Client: The target is a histidine phosphatase family protein from Acidilutibacter cellobiosedens, or possibly one domain of it: MLCIYSITIIMPLDKTKFKMITICLVRHGETAWNIQGRLQGRKDVELNNNGRNQAMACAEYLKKEPWDTIVTSPLKRAKETAFIIGKIIGINDIYILDNFIERDFGSASGLLYEEKKMKFPDDAIFDEEDWSSFEDRVAKGIKFLINKYNNKKIIVVTHAGVISSVLPMISNGEFKLKGVKLKNTCINIINYDKGKWKVTLYNYDVMK

The starting design is a 67-residue minibinder: MLDERNLTRETLEAERRRYKAKGPGYAMLYFIIDKVDAGDLAGARESYRRFRENVGKPPPDDPAYRQ

The two are predicted to dock like this:
């Protein structure tokens, strides 16, 4: 750490062309607002008991392979999912990365979907995170992981909006997520190898 | 709009930086640049073509994005 004097001041060249990484994207476990059909966004809703059971089952599946690190969104539902997984698979190095926080739905947060449609019939929500900013920070999060965790297999616990953004983004739109409901604790595995991406598992539900 | 036959890191970065309030898809440029950097110019060209076909469309009101 301290061996890097002024390097942090000078922006390093992007060297992802030499990198390889496996990223396992996991959606947080179930919350009460998932059951109710409420938009959560930045509201810090906690896992319910079923969500904790889902995280445990997800961890037992993931335990079958070696993993190096867990990264999580800062929201409680993602953090608790990550901690349950880490405890079961034996990973203590759990890092919070703000890039993977859910899209901010602004004033629509906490509304039922039908209430949102009534209140914002044109989808003109003045204080929501715009799509460009959302996708930009998610992409930067992925690029950060490629650079930091070269030759590693990492788990990222995050949200449906983030995962739904990543899969089309890296697959050039090949993964069509329109109308697809990502399952709580679903597992999605993406592999980066020197400029090329592969999706080897998507929306896999350990609870079936 | 860039000519997909003449993609470079510099031109793709410039396009990415110039857009503030755009619809979905502009973040793909980060990964197209990776292909150029890796020497996969054919792959970058194909990816850029798909990007241009889809960029700027507003996201649908899609359940996949609600959580």

What is the site like?

Consultant: It centres on a helical surface where the target's A139, I142, M169 and I170 form a hydrophobic patch with W197, bordered by E135, D136 and K143. The binder's tail reaches toward the target's S164 and Y113. All structures here are computer models, and every outcome is predicted from them rather than measured.

Client: Take the start as our template, replaced whenever a mutant beats it. Would the G25S mutant bind more weakly or more strongly?

Consultant: Far more strongly, by prediction, so it becomes the template. The loop glycine makes a backbone hydrogen bond to the target's E135. Serine also bonds to E135 and rests against the target's S132, while binder Y19 gains contacts with target S132 and S133. A small polar side chain seems to suit this polar edge.

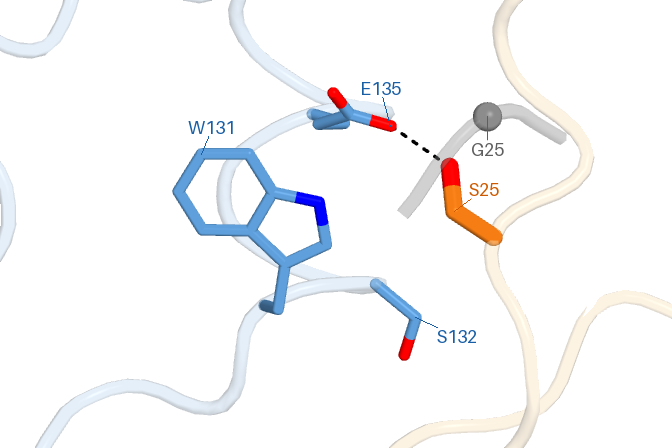
G25S beside the target's W131, S132 and E135, with the old residue gray, the new one orange and target residues blue. Each close-up shows one of several predicted models, with close polar atoms joined by dashes; the description keeps to bonds found in a majority of the models.

Client: In the model, does Y65L tighten or loosen the complex?

Consultant: It loosens it greatly. The tail's tyrosine lies against the target's S164, whereas leucine only grazes that residue and nearby F105, A160 and G161. Leucine probably cannot fill the space the ring occupies.

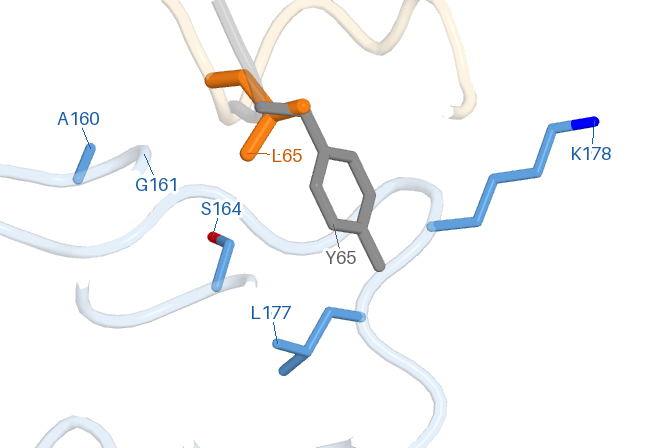
Y65L near the target's A160, G161 and S164.

Client: How does Q67G alter recognition of the target?

Consultant: Predicted recognition worsens sharply. The terminal glutamine hydrogen-bonds to the target's R27, and with glycine the binder cannot be placed reliably. Losing that bond and making the tail more flexible could both contribute.

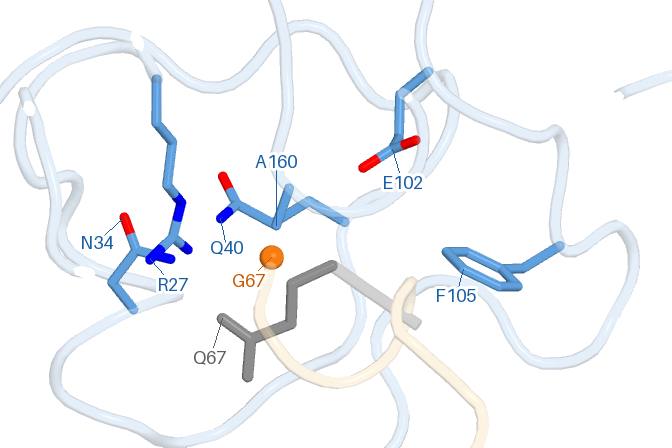
Q67G near the target's R27, N34 and Q40.

Client: Does F31L compromise binding relative to the template?

Consultant: Yes, severely, in the prediction. From helix 2, phenylalanine nestles among the target's A139, I142, K143, M169, I170 and W197. The leucine mutant has no dependable pose, which suggests that a smaller hydrophobic side chain is not enough for this patch.

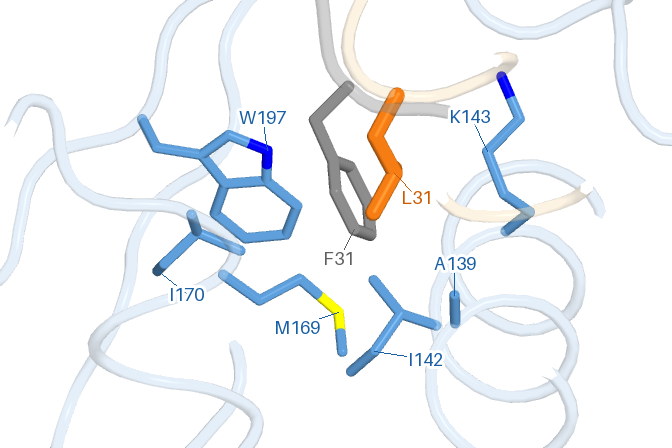
F31L among the target's I142, M169, I170 and W197.

Client: Is S25Y predicted to strengthen or weaken binding?

Consultant: It is predicted to weaken it greatly. Serine fits against the target's S132 and bonds to E135, while tyrosine leaves the binder's position uncertain. Both carry a hydroxyl, so the ring's bulk is the likely problem.

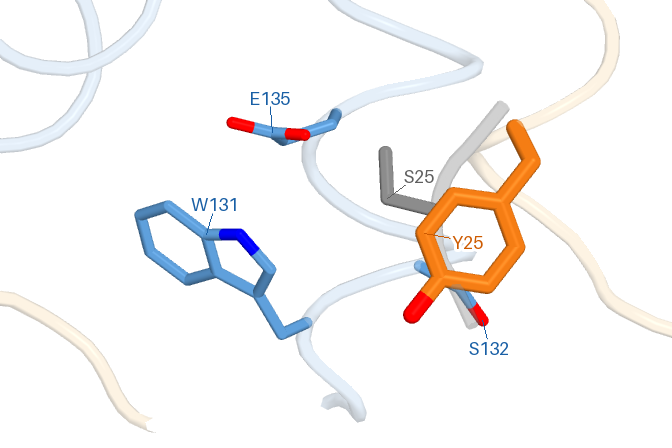
S25Y laid onto the template's pose, beside the target's W131, S132 and E135.

Client: Would the F31Y mutant be a weaker binder than the template, or a stronger one?

Consultant: It is expected to be much weaker. Phenylalanine sits in the target's hydrophobic patch, but tyrosine yields no trustworthy arrangement. Its added hydroxyl may crowd the patch or be costly to bury.

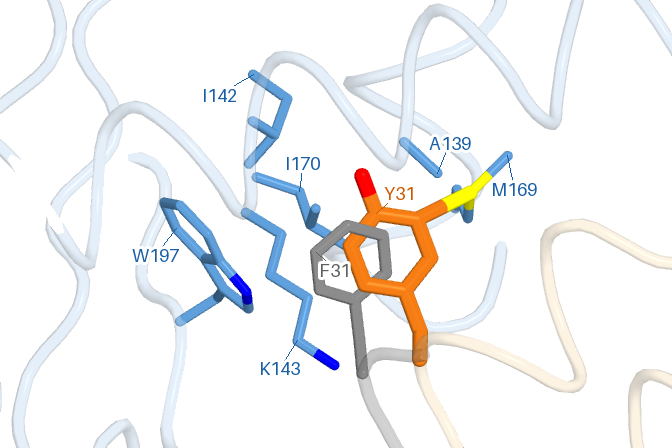
F31Y among the target's A139, I142, M169 and W197.

Client: Does D62Q+A64V tighten or loosen the modelled complex?

Consultant: It loosens it substantially. In the template's tail, D62 hydrogen-bonds to the backbone of target G179, and A64 skims the target's A160, G161, S164 and V180. The mutant has no reliable placement, and the blame cannot be assigned to either mutation alone.

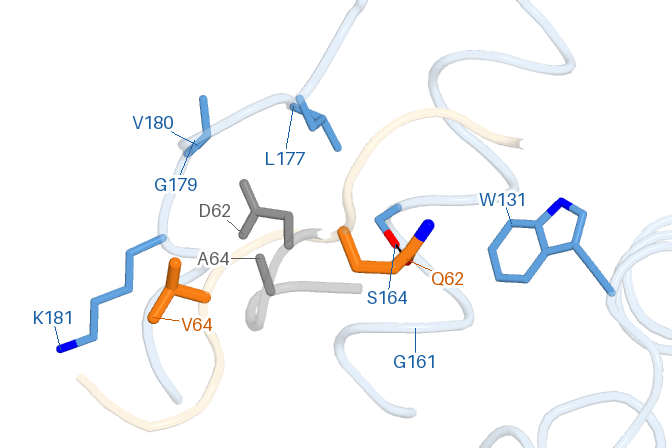
D62Q+A64V near the target's S164, G179 and V180.

Client: What does A64L do to recognition?

Consultant: Predicted recognition is essentially unchanged, so the template stays. Alanine's light touches give way to a leucine with no consistent target contact, and binder D61 loses its hydrogen bond to target Y113. The extra bulk appears to buy nothing.

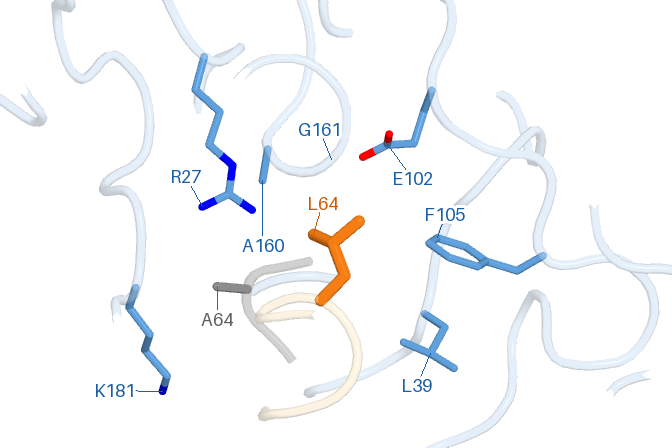
A64L with the target's F105, A160 and G161.

Client: Does R50A+R66W compromise binding?

Consultant: No, it's a predicted improvement, and both mutations join the template. On helix 3, alanine touches the target's N172 as arginine does. In the tail, R66 lies against the target's L39, which tryptophan only brushes. Elsewhere, binder D40 trades simple contact with target K196 for a salt bridge, and binder P60 meets target W131. Shedding positive charge may help near this lysine-rich surface, but neither mutation can be credited separately.

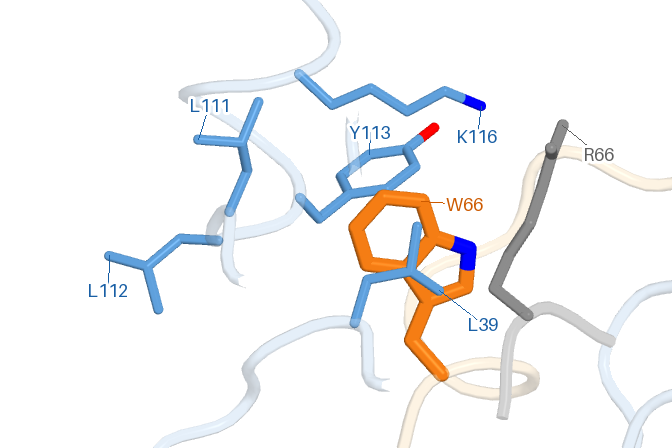
R66W near the target's L39, L112, Y113 and K116, with the old binder laid onto the new pose.

Client: Is D62E expected to strengthen or weaken binding?

Consultant: Neither; predicted binding stays about the same, and the template keeps aspartate. Glutamate preserves the hydrogen bond to the backbone of target G179, so the longer acid seems tolerated. Other contacts shift without net benefit, with binder P58 replacing P60 against target W131.

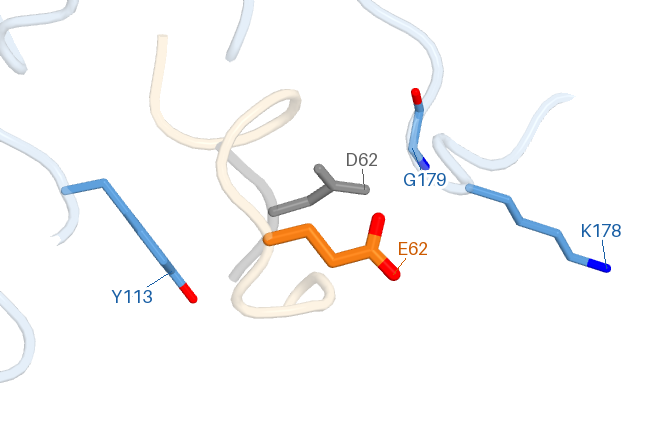
D62E near the target's Y113, K178 and G179.

Client: Would Y19R bind more weakly than the template, or more strongly?

Consultant: Far more weakly, the prediction says. This helix 1 tyrosine lies against the target's S132, S133 and D136 and hydrogen-bonds to S133. Arginine could in principle pair with D136, yet no convincing pose emerges. The ring may provide support that a flexible, charged chain cannot.

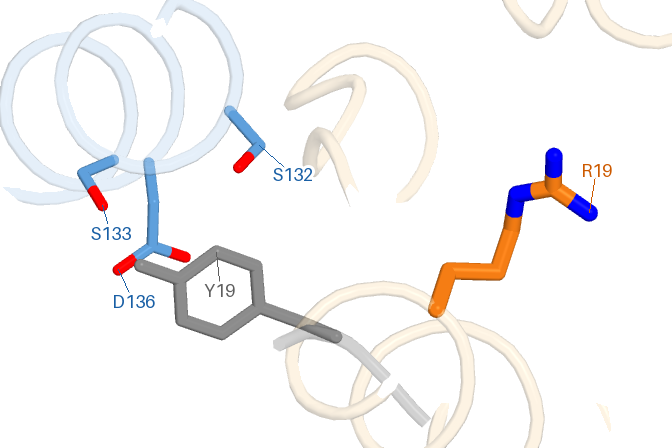
Y19R laid onto the template's pose, beside the target's S132, S133 and D136.

Client: In the model, is the complex tighter or looser with P24Y?

Consultant: Tighter, and the mutation is carried forward. Proline and tyrosine alike hardly reach the target's S132, so direct contact doesn't explain it. However, binder Y26 now settles against target S132 and D136 and hydrogen-bonds to D136, while binder Y19 loses its packing there. Removing proline's constraint may let the loop rearrange.

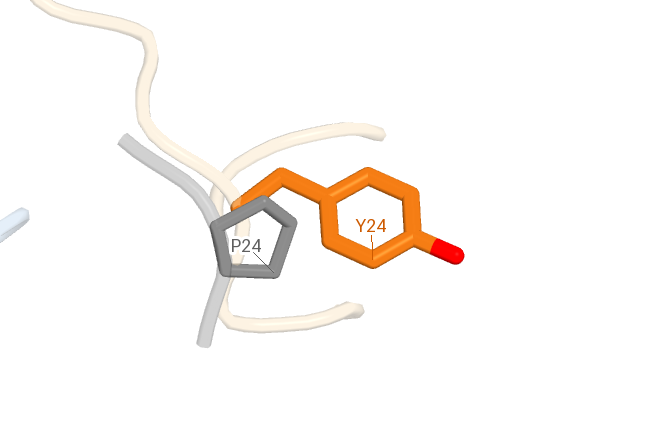
P24Y, with no target residue close enough to be drawn.

Client: How does M28Q affect recognition of the target?

Consultant: Computed recognition is about the same, so methionine stays. Glutamine keeps this helix 2 position's contact with the target's M169 and adds a hydrogen bond to its N172. That bond may merely repay the cost of taking a polar group out of water.

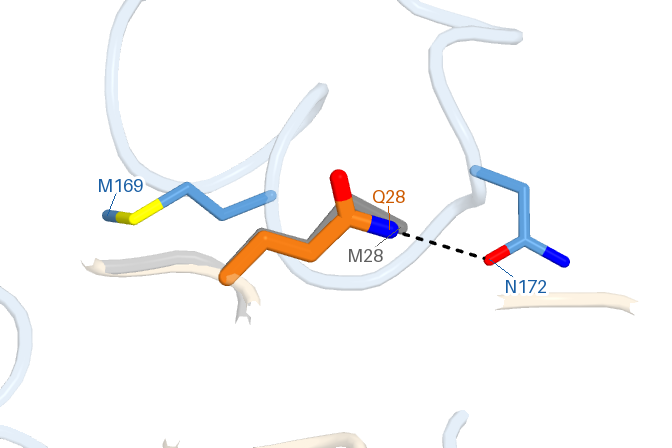
M28Q beside the target's M169 and N172.

Client: Does K35L compromise binding compared with the template?

Consultant: No, it is predicted to match it, and isn't adopted. On helix 2, lysine hydrogen-bonds to the backbone of target G195, whereas leucine leans on G195 and K196. It looks like an even exchange of polar contact for packing.

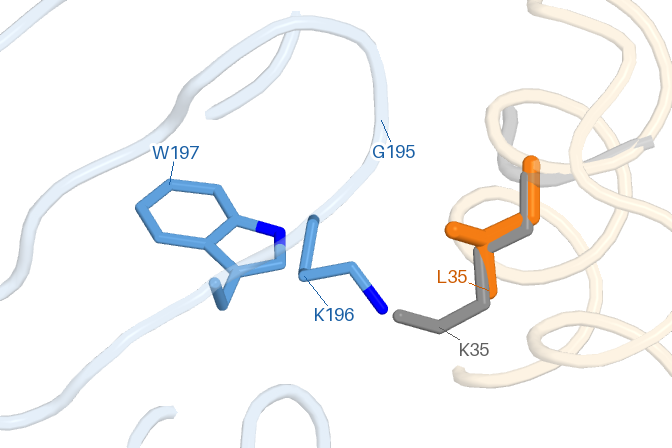
K35L beside the target's G195, K196 and W197.

Client: Is W66L predicted to strengthen or weaken binding?

Consultant: Neither; predicted binding holds roughly level, and tryptophan remains. In the current template it lies against the target's L39, L112, Y113 and K116. Leucine keeps only L39 and Y113. Binder Q67 also loses a backbone hydrogen bond to target R27, while binder D62 regains its bond to target G179. The large ring appears dispensable.

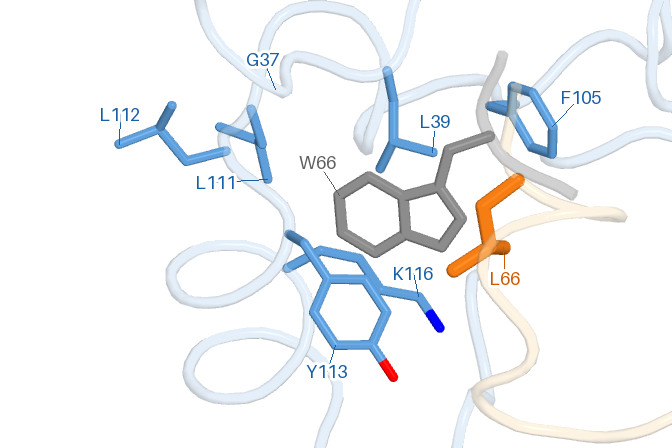
W66L among the target's L39, L112, Y113 and K116.

Client: Which design is best overall?

Consultant: The one carrying P24Y+G25S+R50A+R66W, which has a confidently modelled interface and is predicted to bind far better than the start: MLDERNLTRETLEAERRRYKAKGYSYAMLYFIIDKVDAGDLAGARESYRAFRENVGKPPPDDPAYWQ

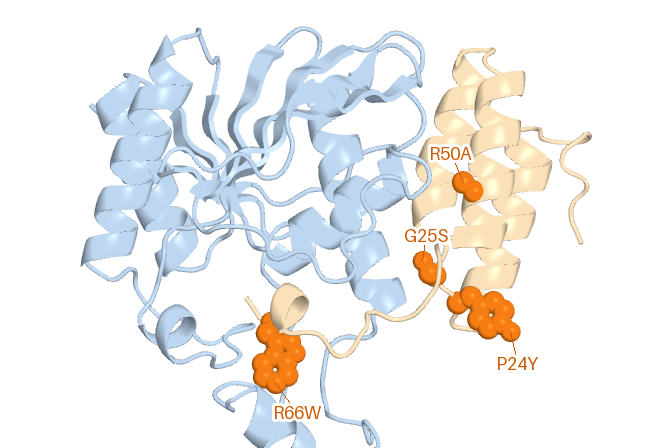
The final complex, with the target pale blue, the binder pale orange and side chains that differ from the start as orange spheres.

Client: So what does this target want from a binder?

Consultant: The predictions favor phenylalanine at binder position 31, filling the hydrophobic patch. Around it, binder Y30 bonds to target D136 and binder D34 pairs with target K143, though no mutant tests either. At the polar edge, they favor a small hydrogen-bonding residue at 25, facing target E135, and tyrosine over proline at 24, apparently for an indirect benefit.

In the binder's tail, they favor an aromatic at 65 and glutamine at 67, with either acid acceptable at 62. Replacing the arginines at 50 and 66 together helps, and 66 then accepts tryptophan or leucine. Positions 28 and 35 show some latitude.

The mutations to avoid, on these predictions, are leucine or tyrosine at 31, a bulky ring at 25, arginine at 19, leucine at 65, glycine at 67, and D62Q+A64V.